Designing a minibinder against a TniQ family protein

The starting design is a helical minibinder of 86 residues, modelled against a TniQ family protein from an unclassified Leptolyngbya. Nothing here has been assayed: structures and binding outcomes alike are computed.

Target sequence: MAGYLYRLRLQNAVSAPSSLSESLGLGIALNRWEKFRFNPFPTEEELALLSEFCGETVERLLESLPPEHERKRFMIDTLRLCAACCVEAPYHRLKWQFNSVEGCDRYKIRLLSRCPGCKKKFAIVSKLWTQGECSCGMLLTRMVKYQAKY

Starting design: NDKDKKKKKKAKEIIKKLKKLIKKASDKERRFYEKILKAMEELEKNPNDPKYVRQAFLIFQILAFFSLDNEEAQQLFHLFLQFVNQ

Computed backbone of the complex, before any changes:
């Protein structure tokens, strides 16, 4: 199901606009992309689209990708973070979403996937990033104490 | 509406950061950033245009993976994820 809808939307969004394609693209695109629900590395079709859009050859784009053995990394749907890094600079780092990443290599501590205060998953839009606290009031500085060493 | 106002404000913030990055980017990086900039300028006008949301997302996704250790690029990608999730 998801693979079919993904291919349908890519074809309709790139090749020719239509009322059906635009309707399907709005709802499905926002949901899928918001939650990192796909392999993060571009497919052959996505590379071709990017090549056309950017004016770079597919060969040049492929040279910019990680080595093939690292392309087996898959992203985790659940947003993960290092609270210690976010205290220093409050933005999400994409490398925290790779399933092969056990923790924060800067501080050698495990990533959090939920607020230790309320147990809710982190959101990319929240006052965590602007005010340093979860919606429940738990401070980033306090969350650091829940990050185990690895 | 209020969501559109928030998206337009976020798009302006992204555009401002992109312009700074373009000034110091290599020729290859500049081409990517300029394509994102054009898409974001259209999204500032019409923040829900699915054509430009898709184009910006594909390029940002690729650039974020090429630039895992580039703090400015990661911050920019975070802002874009917030834009789409407004």
């Amino acid at each position: 199901m998801a693979g079919y809808l993904y291919r349908l939307r890519l074809q309709n969004a790139v090749s020719a606009p239509s009322s059906l394609s635009e309707s399907l693209g709005l709802g499905i695109a926002l949901n899928r992309w918001e939650k990192f629900r796909f392999n993060p590395f571009p497919t052959e079709e996505e590379l071709a689209l990017l090549s056309e859009f950017c004016g770079e050859t597919v060969e040049r784009l492929l040279e910019s990708l990680p080595p093939e053995h690292e392309r087996k990394r898959f992203m985790i749907d659940t947003l993960r973070l290092c609270a210690a890094c976010c205290v220093e600079a409050p933005y999400h780092r994409l490398k925290w979403q790779f399933n092969s990443v056990e923790g924060c290599d800067r501080y050698k501590i495990r990533l959090l996937s939920r607020c230790p205060g309320c147990k809710k998953k982190f959101a990319i839009v929240s006052k965590l990033w602007t005010q340093g606290e979860c919606s429940c009031g738990m401070l980033l500085t306090r969350m650091v104490k829940y990050q185990a060493k690895y | 509406n209020d969501k559109d106002k928030k998206k337009k404000k976020k798009a302006k913030e992204i555009i401002k950061k992109l312009k700074k990055l373009i000034k110091k980017a290599s020729d290859k990086e500049r081409r990517f950033y300029e394509k994102i900039l054009k898409a974001m300028e259209e999204l500032e006008k019409n923040p829900n245009d699915p054509k430009y949301v898709r184009q910006a997302f594909l390029i940002f996704q690729i650039l974020a993976f090429f630039s895992l250790d580039n703090e400015e690029a990661q911050q920019l990608f975070h802002l874009f994820l917030q834009f789409v999730n407004q």

Binder helix 2 lies against target F53, C54 and E56. Helix 3 crosses a largely hydrophobic surface that includes target W33, P40, L50 and L94, and helix 4 runs along target Y91, H92, I124 and W129. Each variant edits the working design, meaning the best so far, and is compared with it. All edits are to the binder.

Q: What happens with F57Y and A64E in helix 3, plus E71Q in helix 4?

A: The combination is predicted to be severely damaging. Originally, F57 rests on target W33, E71 on target Y91, and A64 grazes target L94. The variant cannot be placed reliably, so its contacts offer no explanation.

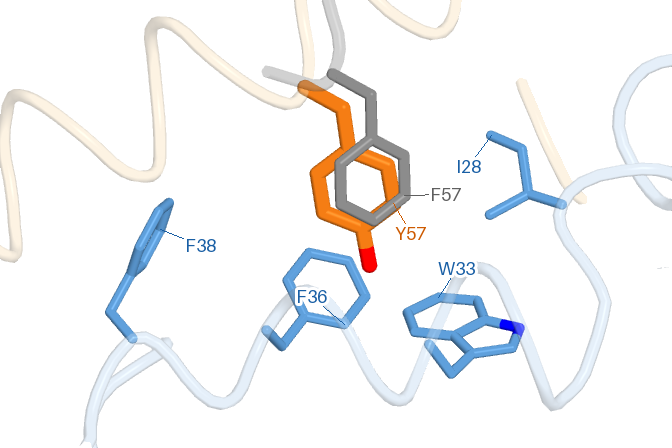
F57Y near target W33, F36 and F38, with the old side chain gray, the new one orange and target residues blue. In every panel, a dashed line is a polar contact in that particular model; the text follows the consensus of the predictions, so the two can differ.

Q: How do V84L and Q86E, at the binder's C-terminal end, fare?

A: They are predicted to be tolerated, without benefit. Leucine reaches target L30, which valine only brushes, while position 86 makes no lasting contact either way. The pose shifts, and binder I62 leaves target P42.

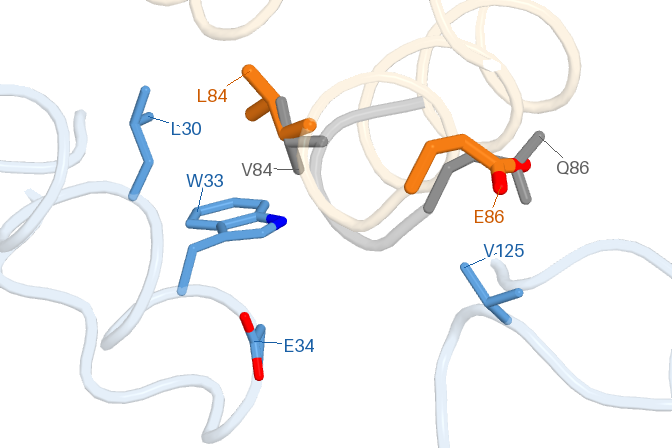
V84L and Q86E with target L30, W33, E34 and V125.

Q: What about K6R in helix 1, F66M in helix 3 and N85H in helix 4?

A: This variant is predicted to bind better and becomes the working design. Position 6 stays off the interface, and methionine keeps phenylalanine's contact with target S64. H85 trades target E34 for W33 and F36, hydrogen-bonding to the W33 backbone. Binder I62 and F65 also reach target L65. No single edit can be credited.

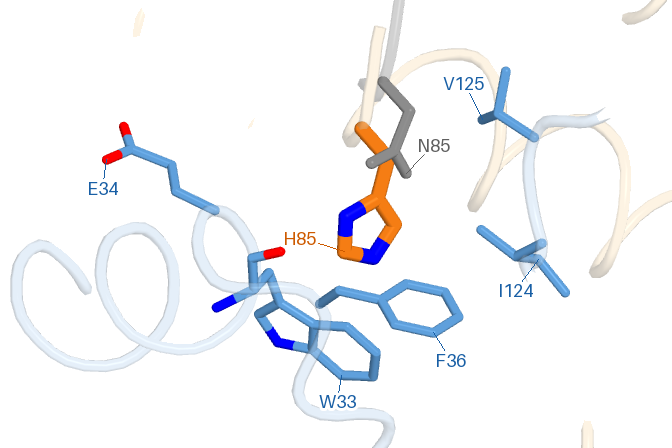
N85H beside target W33, F36 and I124.

Q: What comes of K35Y in helix 2 with F57M?

A: Predicted binding hardly changes. Tyrosine covers target F53 and C54 as lysine does, while methionine moves from target A29 and W33 to F38. The working design stands.

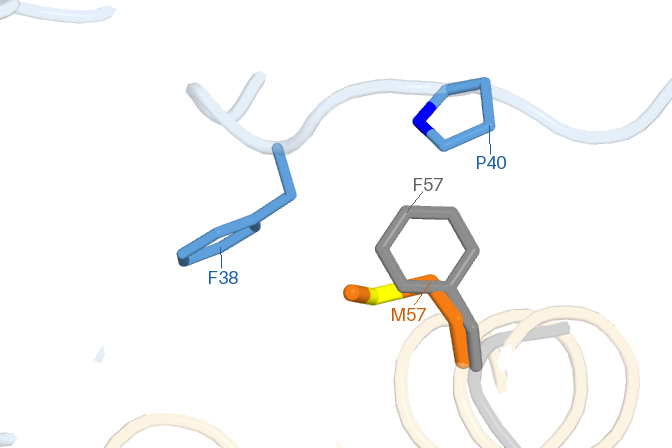
F57M near target F38 and P40, with the old binder overlaid on the new pose.

Q: What does L58K do in helix 3?

A: It is predicted to be damaging. Lysine keeps leucine's contacts with target E46 and L50 and adds a salt bridge to E46, but binder I62 loses target L65. Holding a charge beside hydrophobic L50 may cost more than the bridge repays.

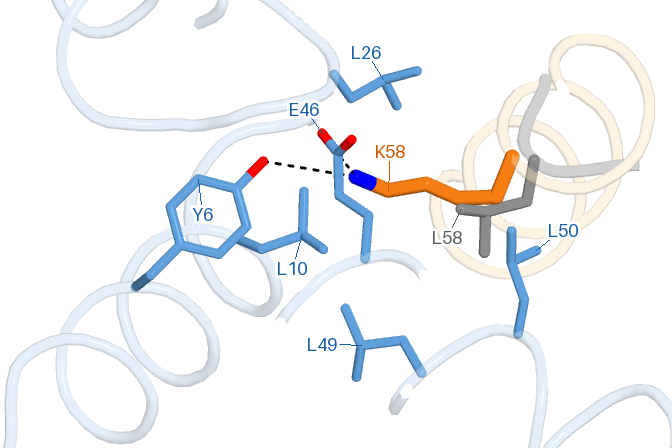
L58K among target E46, L49 and L50.

Q: And L58Y?

A: This variant is predicted to bind worse. Tyrosine finds no steady partner, and binder K35 and I59 both come off target F53. Together, the two edits at 58 suggest a site suited to leucine's moderate size and nonpolar character.

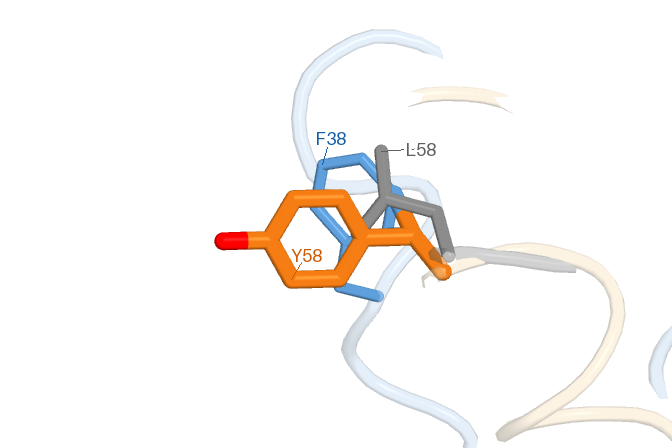
L58Y near target F38, with the old binder overlaid on the new pose.

Q: How does R54Y in helix 3 combine with H78E in helix 4?

A: Much worse binding is predicted. Position 54 moves from target L26 to L10 and A29. H78 nestles among target Y91, H92, I124 and W129, with hydrogen bonds to the backbone; glutamate keeps only Y91 and forms a salt bridge with target R37. Vacating that pocket is a plausible cause, though the edits are not separated.

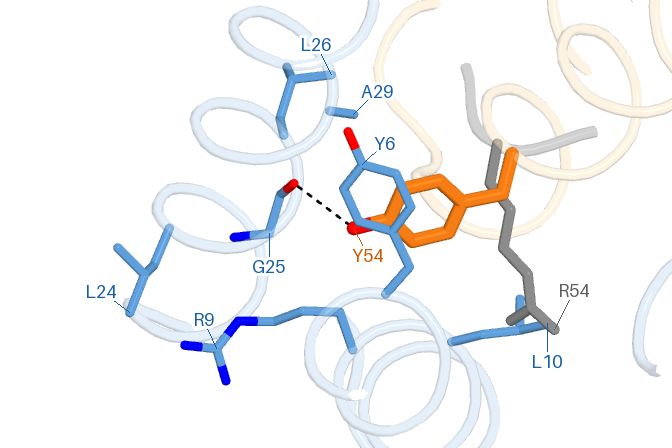
R54Y near target L10, L26 and A29.

Q: What follows from R54E, L58V and H78M?

A: The set is predicted to be strongly damaging. It alters the residues facing target L26, L50 and the W129 pocket at once, and with no trustworthy pose the cause remains open.

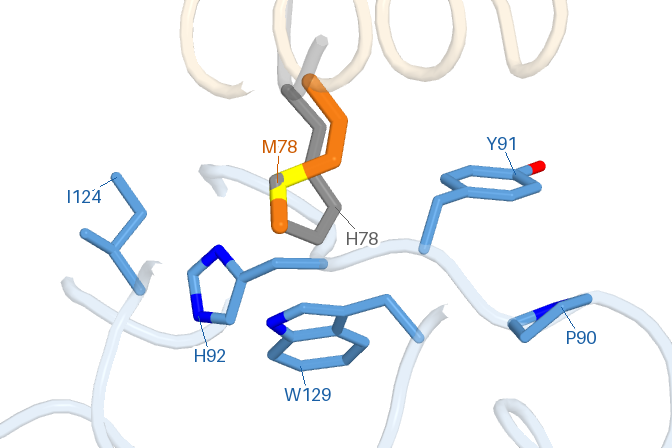
H78M with target Y91, H92, I124 and W129.

Q: What is the effect of R54A with L81N in helix 4?

A: The pair is predicted to be tolerated but is not kept. Alanine still meets target L26 and adds W33. Asparagine retains target I124 while giving up leucine's contacts with W33 and F38.

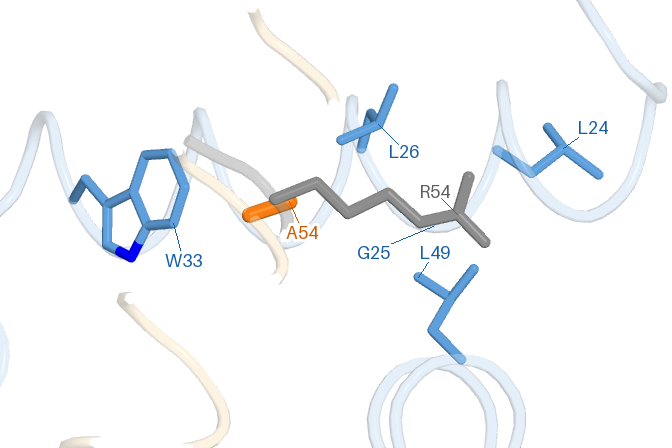
R54A near target L26, W33 and L49.

Q: How do F57L and I62K, both in helix 3, perform?

A: They are predicted to weaken binding. L57 holds target W33 but loses A29. I62 sits among target L50, L61 and L65; lysine abandons L50 and L65, hydrogen-bonding to target S64 and the L61 backbone. Those bonds may be poor compensation for hydrophobic packing.

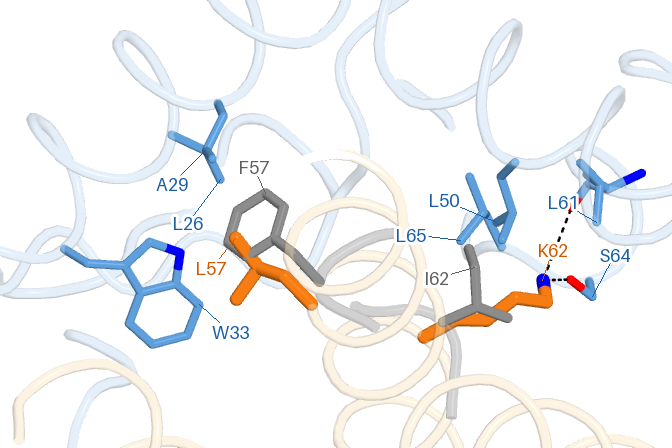
I62K and F57L with target W33, L50, L61, S64 and L65.

Q: What if K35Y is paired with L68W, in the loop after helix 3?

A: The variant is predicted to bind worse. Y35 swaps target F53 for a hydrogen bond to E56, and the bulky tryptophan shifts from target L94 to K95 and F98. Binder Q82 also loses its bond to the target I124 backbone. Since K35Y appears earlier in a neutral variant, suspicion leans toward L68W.

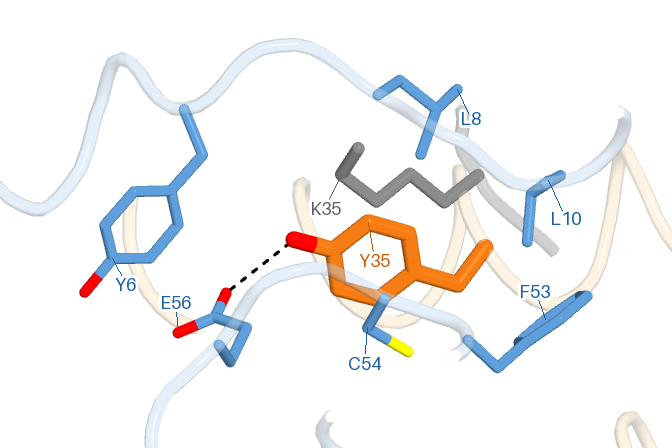
K35Y beside target F53, C54 and E56.

Q: What does L58Y do alongside E71G and Q74N in helix 4?

A: A large loss is predicted. In the working design, E71 and Q74 lean on target Y91, and Q74 hydrogen-bonds to the target L94 backbone. Glycine may loosen the helix and asparagine may fall short, but no dependable pose emerges to check this.

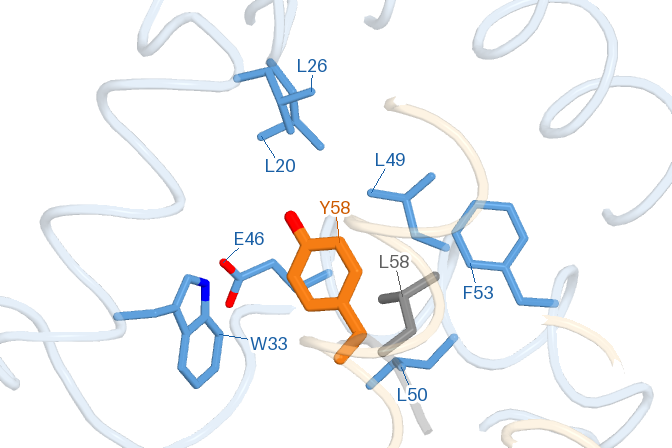
L58Y with target E46, L50 and F53.

Q: What happens with I59A in helix 3?

A: The edit is predicted to be damaging. Isoleucine presses against target F53, whereas alanine scarcely reaches it, and binder R31 loses its salt bridge to target E56. The ring seems to need a larger hydrophobic partner.

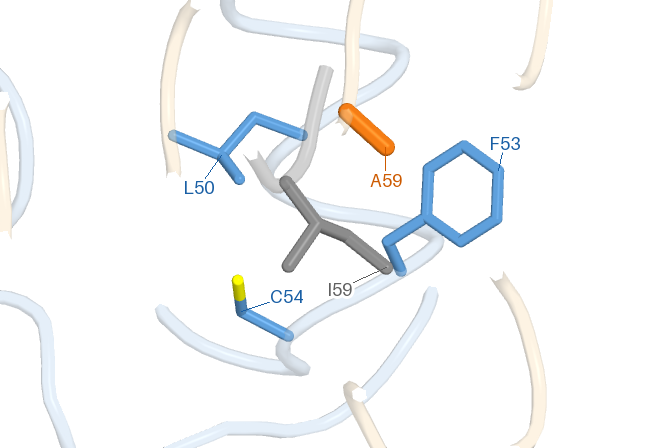
I59A facing target L50, F53 and C54.

Q: How does K28R in helix 2 fare?

A: It is predicted to be advantageous and joins the working design. Lysine merely sits near the like charge of target R60. Arginine remains close to that charge, but lies against R60, forms a salt bridge with target E56 and hydrogen-bonds to target S64. Its broad guanidinium group probably lets it serve several partners together.

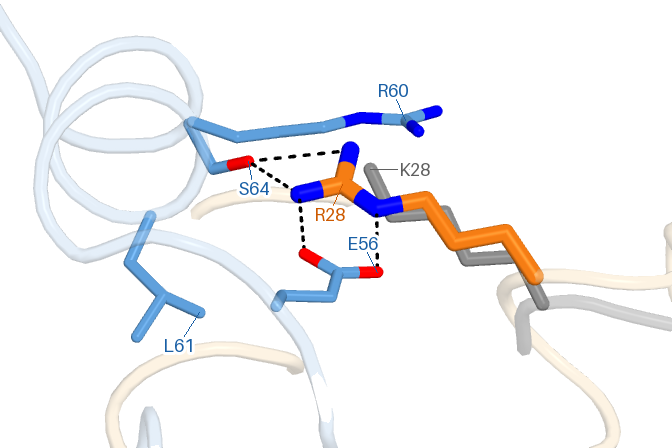
K28R among target E56, R60, L61 and S64.

Q: What about H78F with H85N, which restores the starting asparagine?

A: Better binding is predicted, and both edits are carried forward. Phenylalanine retains histidine's packing against target Y91, H92, I124 and W129 without the backbone hydrogen bonds, suggesting that filling this pocket matters more. H85, now modelled against target E34, gives way to an asparagine that hydrogen-bonds to target R37. Either edit could supply the gain.

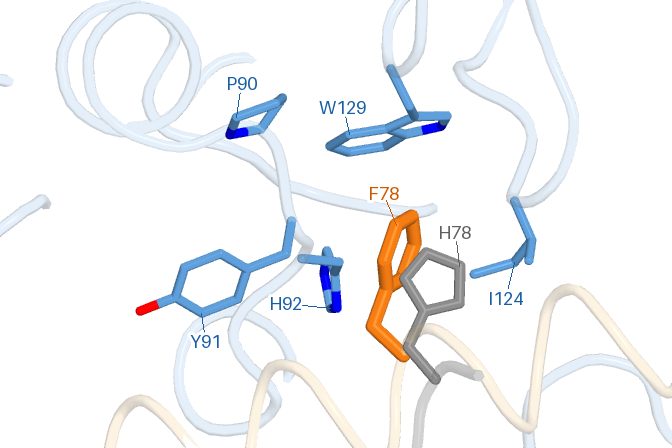
H78F among target Y91, H92, I124 and W129.

Q: What comes of F57Y with Q75S in helix 4?

A: Both are predicted to be tolerated, leaving the working design unchanged. Position 57 still meets target W33, and 75 still meets target Y91. F57Y alone is therefore unlikely to explain the first variant's result.

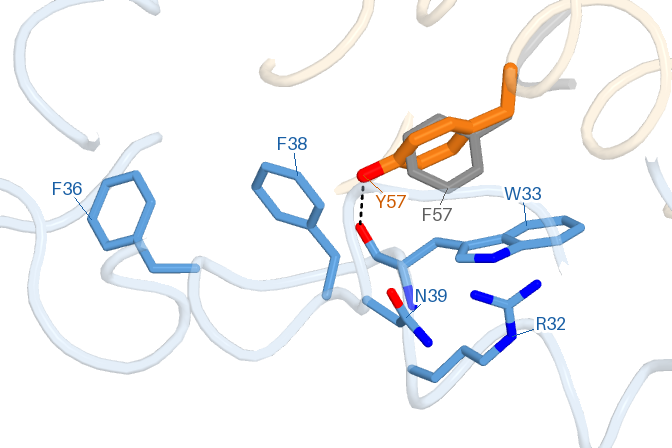
F57Y near target W33, F36 and F38.

Q: How do R28F, E71Q and F78A act together?

A: This variant is predicted to bind far worse. F28 lies against target E56 and R60 but cannot make arginine's salt bridge or hydrogen bonds. Alanine loses target I124 and W129, leaving the pocket mostly empty. Position 71 only skims target Y91 before and after, so the other edits are likelier causes.

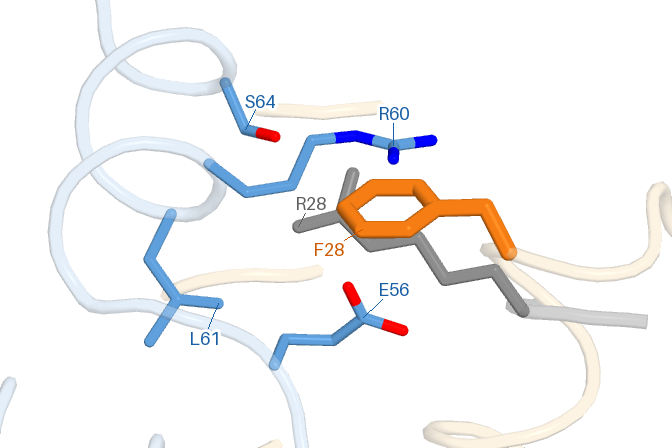
R28F with target E56, R60 and S64.

Q: What does R54G do?

A: It is predicted to be neutral and is not adopted. Arginine only brushes target L26 and L49 here, so glycine, which makes no stable contact, apparently sacrifices little.

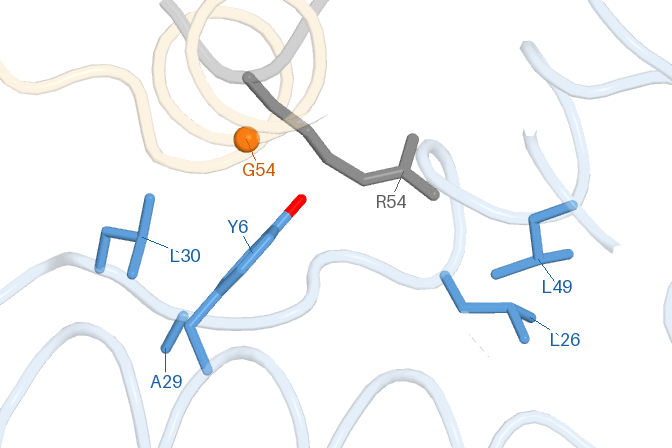
R54G near target L26, A29 and L49.

Q: And R31K in helix 2?

A: Predicted binding stays about level. Lysine preserves arginine's salt bridge to target E56, so either positive side chain appears adequate. The working design keeps R31.

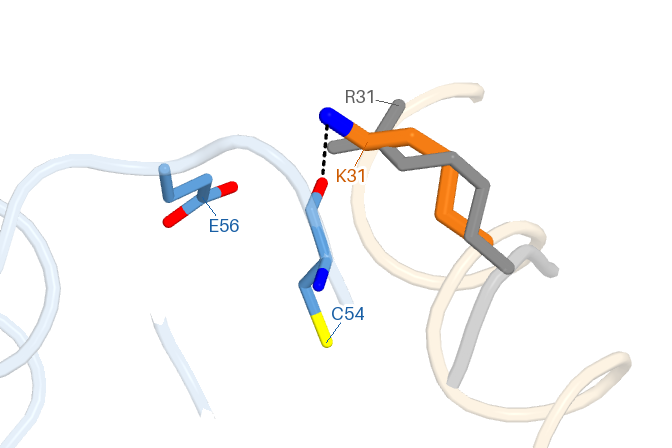
R31K beside target C54 and E56.

The best design overall carries K6R, K28R, F66M and H78F, with position 85 back to asparagine. It is predicted to bind far better than the starting design, through a confidently modelled interface.

Final design: NDKDKRKKKKAKEIIKKLKKLIKKASDRERRFYEKILKAMEELEKNPNDPKYVRQAFLIFQILAFMSLDNEEAQQLFFLFLQFVNQ

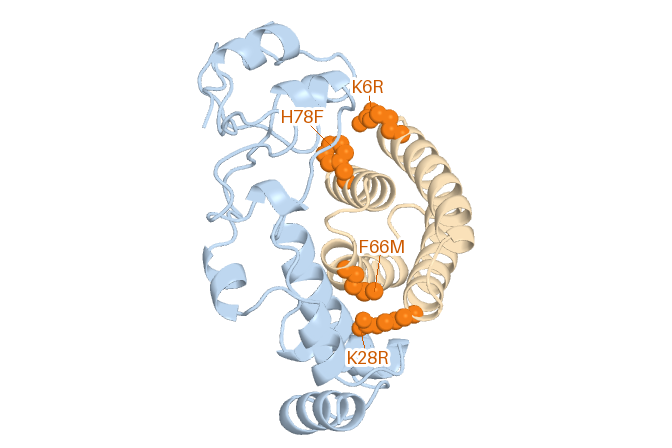
The final complex, with the target pale blue, the binder pale orange and side chains that differ from the start as orange spheres.

For this target, the predictions favor a hydrophobic center on binder helix 3: L58, I59 and I62 against target L50, F53, L61 and L65, and F65 against target P40, L94 and F98. On helix 4, they favor an aromatic ring at 78 among target Y91, H92, I124 and W129, flanked by glutamines at 74 and 82 that bond to the target backbone. On helix 2, they favor arginine at 28 and a positive charge at 31, both pairing with target E56. Binder positions 54, 57, 75 and 84 appear more forgiving.

The predictions argue against lysine or tyrosine at 58 and alanine at 59. Less certainly, because these edits come in combinations, they discourage lysine at 62, tryptophan at 68, and small, acidic or flexible side chains at 78.